A binder to this site on shikimate kinase from a Bacteroidales bacterium faces a mixed surface, where aromatic and aliphatic side chains lie among glutamates and other polar groups. It must cover the nonpolar patches while compensating any polar group that it strips of water. Here a nanobody was edited one residue at a time, and each variant was compared with the baseline, the best design up to that point. Every structure was predicted and every binding outcome was inferred from those predictions, with nothing measured.

Target sequence: MHTTDRIFLVGFMGSGKTTAGRKLASRLGWSFIDLDELIERDNGMSVAKIFAERGEEWFRTVESNALREIGNNRNTVISTGGGTPCFFGNMEFMLKNGLTVYLKMTPEKLNRRLSRSTAGRPLLKNIGKKELPGYISALLNERELWYSRAEITIEIERGNISALLSLIKNRLG

Starting nanobody: QVQLVETGGGLVQPGGSLRLSCTASGFTIRFSTLTWYRQAPGKQRELVAVITSIRGITNYTDSVRGRFTISRDNTKNMVYLQMNSLKPEDTAVYYCNVEYLDSWGQGTQVTVSS

This is the structural model for those sequences.
């Protein structure tokens, strides 16, 4: 049994983890799982609704359990939620059970992407253009402690995963 | 059910201080990024301050930076907004919230008048 048949993508909301992850899985001939989508499917409601009805602690518990269930899958790329690494030893689990990749994006680029993507995001609905950079800065500063532990850190331009694929193939041998 | 209840508002003269409190029920705040918003008459609700869940990193809108301080007490399940050097333009209803909650409490009125 080798330890490199799972790839975990971590990074801030809006960093393109799902798009990049789907492309990467296709290029590797692997399965793709979006952790938030799995949780939504298993619970019959959106992450936002789970959070509003059950609270963040309940969501983080379900998230942690779901992560550990899919940690047994083989040849799978997993896109995790923006907060996933920060709770319940999840980053440690991912480091022990697969190859971890941080899709890093500058605060400026995140601000532009999150400003444009307002539909269905309570955060963006209630935060003005003037206040959004400070909000992103505070939350990203906190989460960077976990994201930076990833074995690969990369910035991806316009969904081009060629450099990431090369780095991963070097690690796979 | 997740609820947040704001208290501590009142009438104060310019230059004065108030401390707002927000009590959480139905969840523990230790996992949550917490926010304060305010809404002046005839204006849209605006974010005033944020405090993150793990390291307690804070940020503020420019008009209150250096005057307002957000803090949290996870053992009491409360978040606070200390407001110093209050100005008439700080007059508003103040609300606390968590990231994904799509409803609002009644808020607490702060009135700064000469």
């Amino acid at each position: 049994m080798h330890t490199t048949d799972r790839i975990f993508l971590v990074g801030f909301m809006g960093s393109g983890k799902t798009t990049a992850g789907r492309k990467l899985a296709s290029r590797l001939g692997w399965s793709f799982i979006d952790l938030d989508e799995l949780i939504e499917r298993d619970n019959g409601m959106s992450v936002a609704k789970i959070f509003a009805e059950r609270g963040e602690e309940w969501f983080r518990t379900v998230e942690s359990n779901a992560l550990r269930e899919i940690g047994n899958n083989r040849n799978t790329v997993i896109s995790t939620g923006g907060g996933t690494p920060c709770f319940f030893g999840n980053m440690e689990f991912m480091l022990k059970n697969g190859l971890t990749v941080y899709l890093k994006m500058t605060p400026e680029k995140l601000n532009r992407r999150l400003s444009r993507s307002t539909a269905g995001r309570p955060l963006l609905k209630n935060i003005g253009k003037k206040e959004l950079p400070g909000y992103i800065s505070a939350l990203l500063n906190e989460r960077e402690l976990w994201y930076s532990r990833a074995e690969i850190t990369i910035e991806i331009e316009r969904g081009n995963i060629s450099a990431l694929l090369s780095l991963i193939k070097n690690r796979l041998g | 059910q997740v609820q947040l209840v704001e208290t501590g508002g009142g009438l104060v003269q310019p230059g004065g201080s108030l401390r707002l409190s927000c009590t959480a029920s139905g969840f523990t705040i230790r996992f949550s990024t917490l926010t304060w918003y305010r809404q002046a008459p005839g204006k849209q609700r605006e974010l005033v301050a944020v405090i993150t869940s793990i390291r307690g990193i804070t940020n503020y809108t420019d008009s209150v930076r250096g005057r307002f301080t957000i803090s949290r007490d996870n053992t009491k399940n409360m978040v606070y907004l200390q407001m110093n050097s209050l100005k008439p333009e700080d007059t508003a209803v103040y609300y606390c919230n968590v990231e994904y909650l799509d409803s609002w409490g009644q808020g607490t009125q702060v009135t700064v008048s000469s």

Residues are numbered sequentially along each chain, without an antibody numbering scheme.

## Variant 1: F27L

F27L, in CDR1, was predicted to be very harmful. Phe27 had only grazed the target's Gly55, yet with leucine the nanobody could no longer be placed reliably. So slight a contact does not explain the loss, although the ring may have supported the loop's shape.

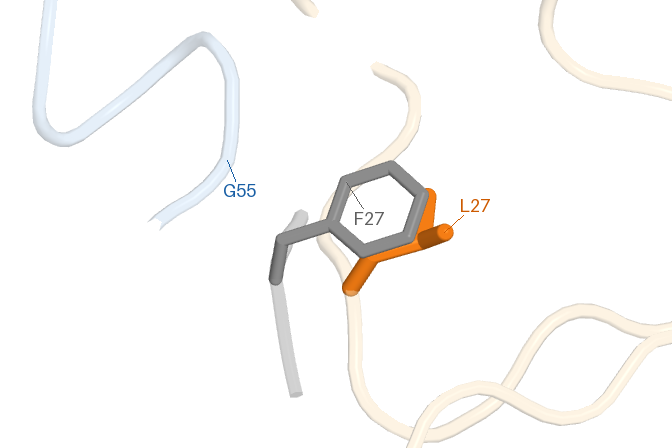
F27L near target Gly55, with the old side chain in gray, the new one in orange and the target in blue. The close-ups each come from a single predicted structure, whose polar contacts are dashed; the text goes by what most predictions agree on, which may be fewer bonds.

## Variant 2: Y100W

The calculation strongly disfavored Y100W in CDR3. Tyr100 had rested against the target's Phe51, whereas the tryptophan variant gave no dependable model of the complex. Both residues are aromatic, so the larger ring system or the missing hydroxyl may have been responsible.

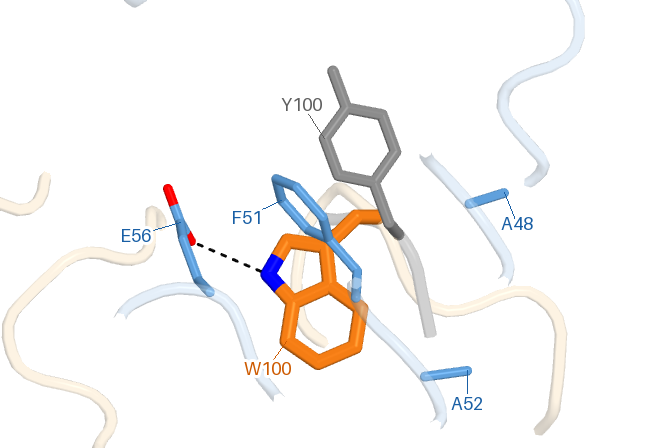
Y100W with target Ala48, Phe51, Ala52 and Glu56.

## Variant 3: T52S

Predicted affinity was much lower with T52S in CDR2. Thr52 had touched the target's Ala138, Leu139 and Glu142 and hydrogen bonded to that glutamate; with serine, the binding geometry became uncertain. Serine retains the hydroxyl, which suggests that threonine's methyl group filled space or oriented the hydrogen bond.

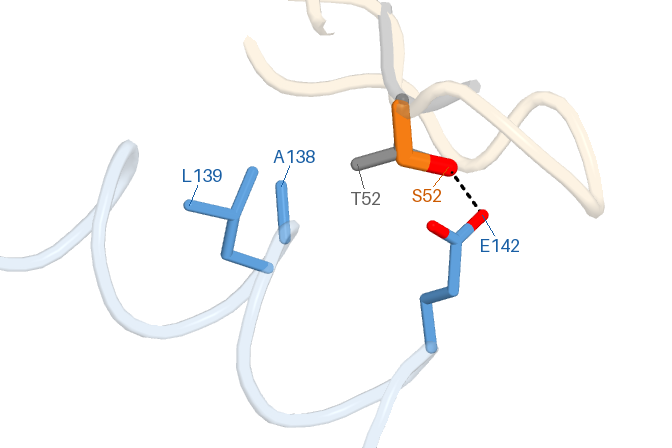
T52S with target Ala138, Leu139 and Glu142.

## Variant 4: S53P

S53P in CDR2 was predicted to be helpful and entered the baseline. Ser53 had formed backbone and side-chain hydrogen bonds to the target's Glu142, and proline exchanged these for packing against the same residue. Because proline restricts the backbone, it may have held the loop in a shape suited to binding, outweighing the lost bonds.

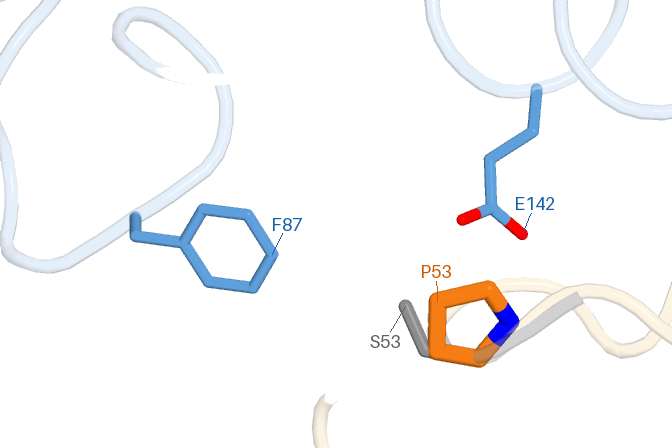
S53P with target Phe87 and Glu142.

## Variant 5: Y100G

Y100G was predicted to be severely damaging. In the new baseline, Tyr100 lay against the target's Phe51, Ala52 and Glu56, and without its side chain no convincing complex emerged. Glycine removes packing surface and also loosens a loop. Together with Y100W, this suggested a fairly specific fit for tyrosine.

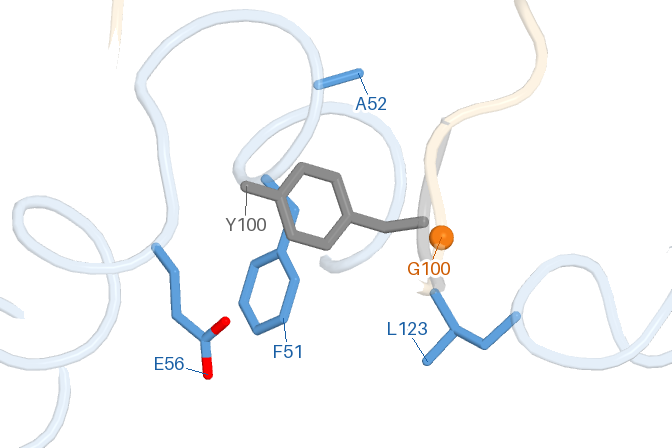
Y100G laid onto the baseline's pose, with target Phe51, Ala52, Glu56 and Leu123.

## Variant 6: S32R

S32R in CDR1 was heavily disfavored by the calculation. Ser32 had hydrogen bonded to the target's Glu56, but the arginine variant had no reliable bound position. Although arginine can pair with glutamate, its long side chain probably lacked room here.

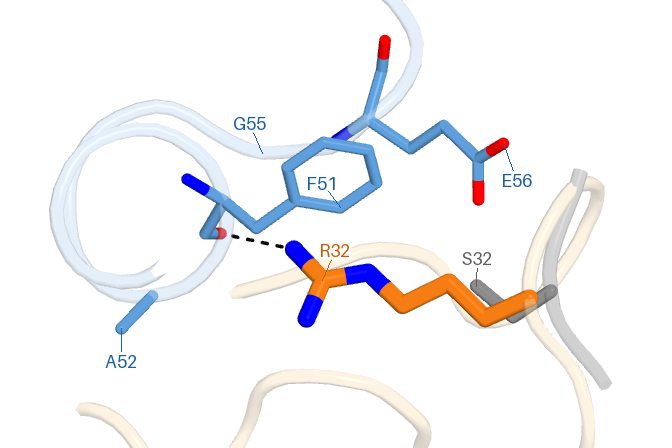
S32R with target Phe51, Ala52, Gly55 and Glu56.

## Variant 7: L101F

L101F in CDR3 was predicted to be harmless but offered no clear gain, so leucine stayed. Neither residue made a persistent target contact, consistent with a side chain that contributed little to the interface. Elsewhere, the binder's Tyr37 gained packing against the target's Leu123 without evident benefit.

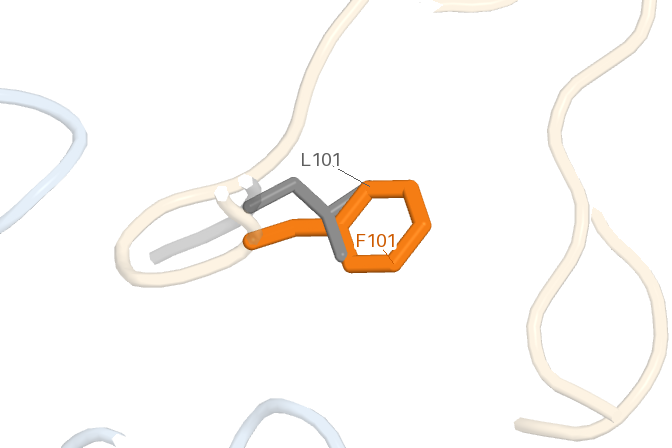
L101F, with no target residue close enough to be drawn.

## Variant 8: G56T

The modelled interaction became much weaker with G56T in CDR2. Both residues only brushed the target's Glu142, and the binder's Val2 gained contact with target Ala52, so the contacts leave the result unexplained. Glycine may have allowed a backbone turn that is difficult for a branched residue.

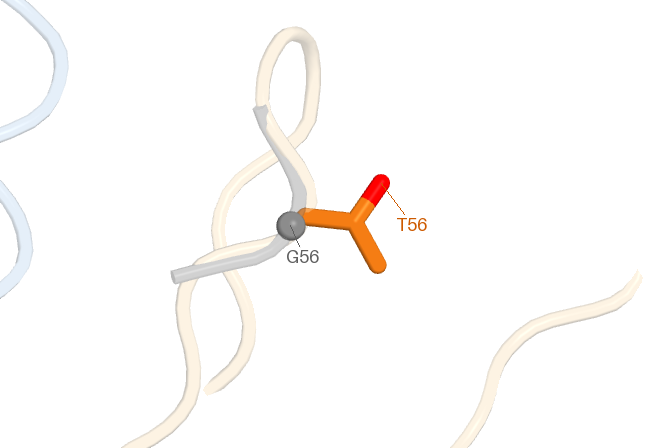
G56T, with no target residue near enough to appear.

## Variant 9: V50A

V50A in CDR2 lowered predicted affinity. Alanine still met the target's Tyr135, as valine had, but with two fewer carbons it presumably covered less of the aromatic ring.

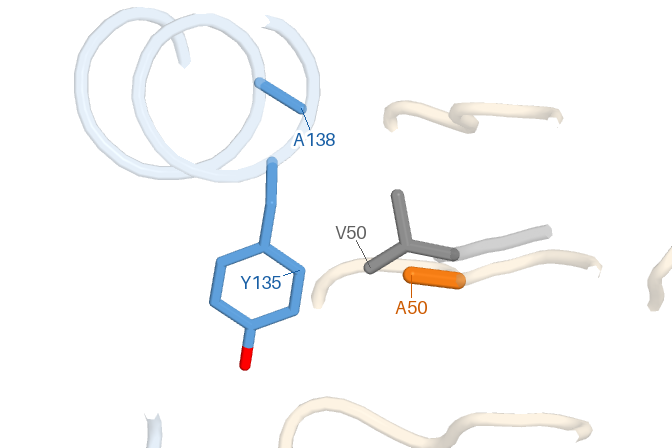
V50A with target Tyr135 and Ala138.

## Variant 10: T28W

The CDR1 edit T28W was predicted to be highly damaging. Thr28 had sat against the target's Glu57, whereas tryptophan made only glancing contact. The bulky ring apparently could not settle where the small polar residue had fitted.

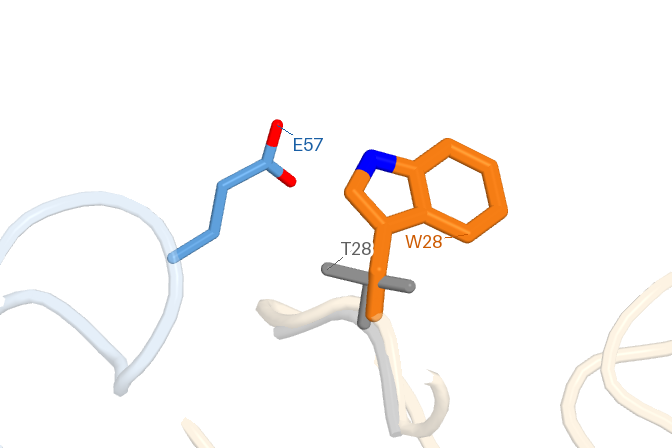
T28W with target Glu57.

## Variant 11: V50F

With V50F, predicted affinity was far lower. Phenylalanine kept valine's contact with the target's Tyr135 and also reached Ala138, but other contacts shifted. The binder's Thr52 lost its packing against Ala138, as did its Tyr37 against target Asn126.

Some changes looked useful: the binder's Glu99 engaged target Asn126 and Ile127, its Tyr100 reached target Pro122, and its Glu46 no longer lay near the like charge of target Glu131. These evidently did not compensate. With alanine also disfavored, position 50 appeared to suit an intermediate size.

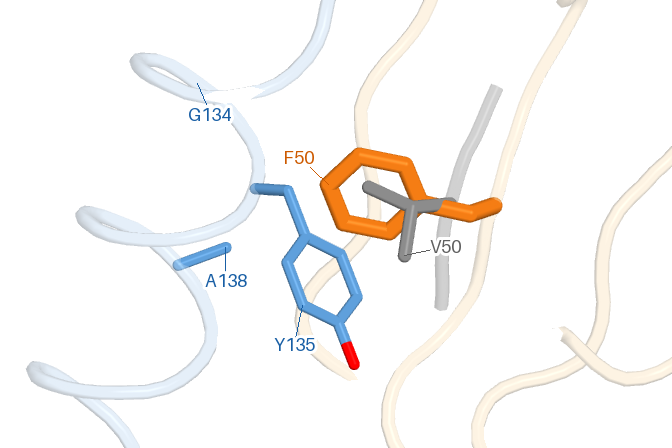
V50F with target Gly134, Tyr135 and Ala138.

## Variant 12: D102S

D102S in CDR3 weakened the modelled interaction. Asp102 had formed a salt bridge with the target's Lys125, which serine scarcely reached. Loss of that charge pair was the likely cost.

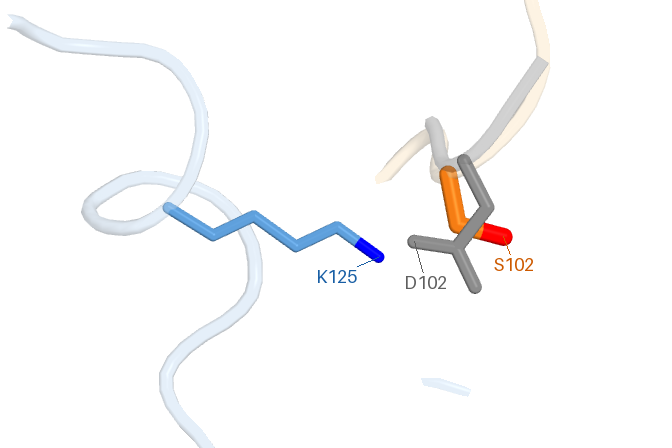
D102S with target Lys125.

## Variant 13: E99L

E99L in CDR3 was predicted to be advantageous and joined S53P in the baseline. Glu99 had only skimmed the target's Pro122, Leu123, Tyr135 and Leu139, a largely nonpolar group. Leucine packed against target Leu123, Ile127 and Tyr135 and made a backbone hydrogen bond to Asn126.

A hydrocarbon side chain probably suited this patch better than a carboxylate, which is costly to remove from water. Elsewhere, the binder's Tyr100 gained contact with target Pro122, while its Trp104 lost contact with Asn126.

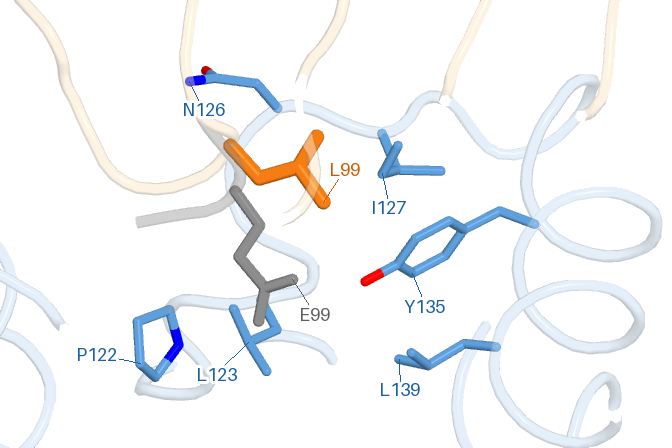
E99L with target Pro122, Leu123, Asn126, Ile127, Tyr135 and Leu139.

## Variant 14: I57V

The calculation favored I57V in CDR2, and the edit was carried forward. Valine, one carbon smaller, touched the same target residues as isoleucine: Ala138, Asn141 and Glu142. It may have fitted with less strain, but the unchanged contacts do not reveal the reason.

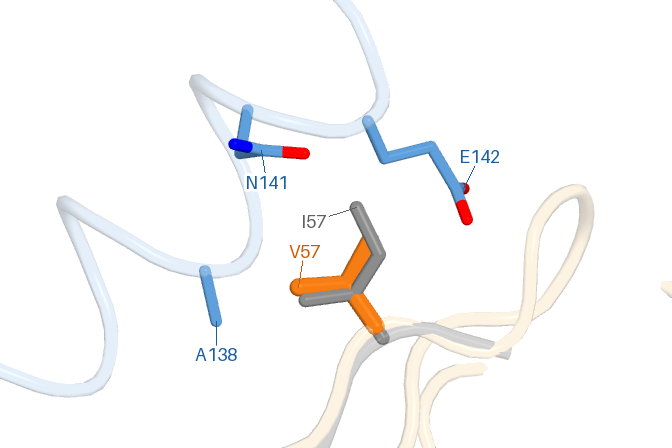
I57V with target Ala138, Asn141 and Glu142.

## Variant 15: R55Q

R55Q in CDR2 was predicted to be harmful. Glutamine preserved the backbone hydrogen bond to the target's Glu142 and the packing against Glu142 and Leu145. It lost arginine's hydrogen bonds to the backbone and side chain of target Asn141, probably because it is shorter and has fewer donors.

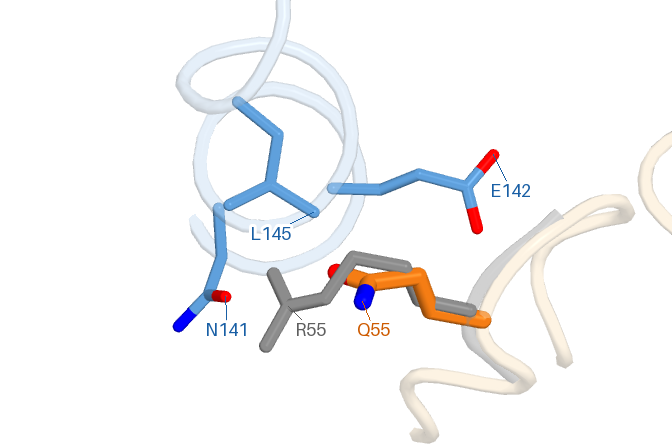
R55Q with target Asn141, Glu142 and Leu145.

## The resulting design

The best design was variant 14, S53P/I57V/E99L. Its predicted affinity was much higher than that of the starting nanobody, and its interface was modelled with confidence.

Final nanobody: QVQLVETGGGLVQPGGSLRLSCTASGFTIRFSTLTWYRQAPGKQRELVAVITPIRGVTNYTDSVRGRFTISRDNTKNMVYLQMNSLKPEDTAVYYCNVLYLDSWGQGTQVTVSS

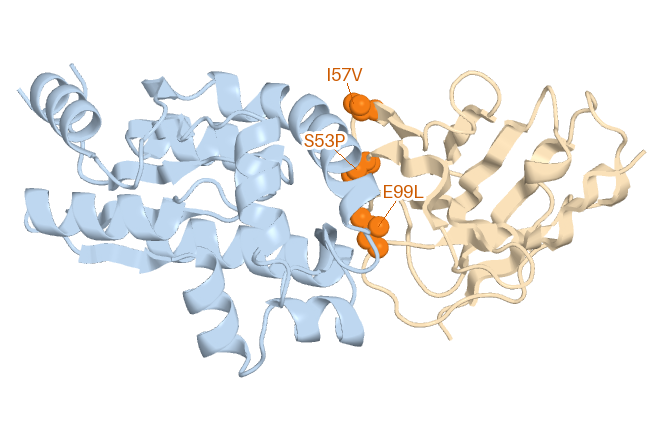
The final complex, with the target in pale blue, the binder in pale orange and the side chains changed by S53P/I57V/E99L as orange spheres.

In the final model, CDR2 gathered around the target's Glu142. The predictions favored threonine at binder position 52 for combined packing and hydrogen bonding, proline at 53, arginine at 55 to reach target Asn141, glycine at 56, and compact valines at 50 and 57. The binder's Phe31 and Ile54 also made broad contacts, both including target Phe87, but neither was edited, so their preferences remained untested.

In CDR3, the calculation favored nonpolar leucine at 99 against the target's Leu123, Ile127 and Tyr135, tyrosine at 100 beside target Phe51, and an acidic residue at 102 opposite target Lys125. In CDR1, it preferred small polar side chains at 28 and 32, facing the target's Glu57 and Glu56 respectively.

The predictions argued against added bulk at binder positions 28, 32, 50, 56 and 100, against trimming the side chains at 50, 52 and 100, and against giving up the polar contacts of 55 and 102. Overall, they favored closely sized side chains, with hydrocarbon against the target's nonpolar patch and well-placed partners for the polar groups around it.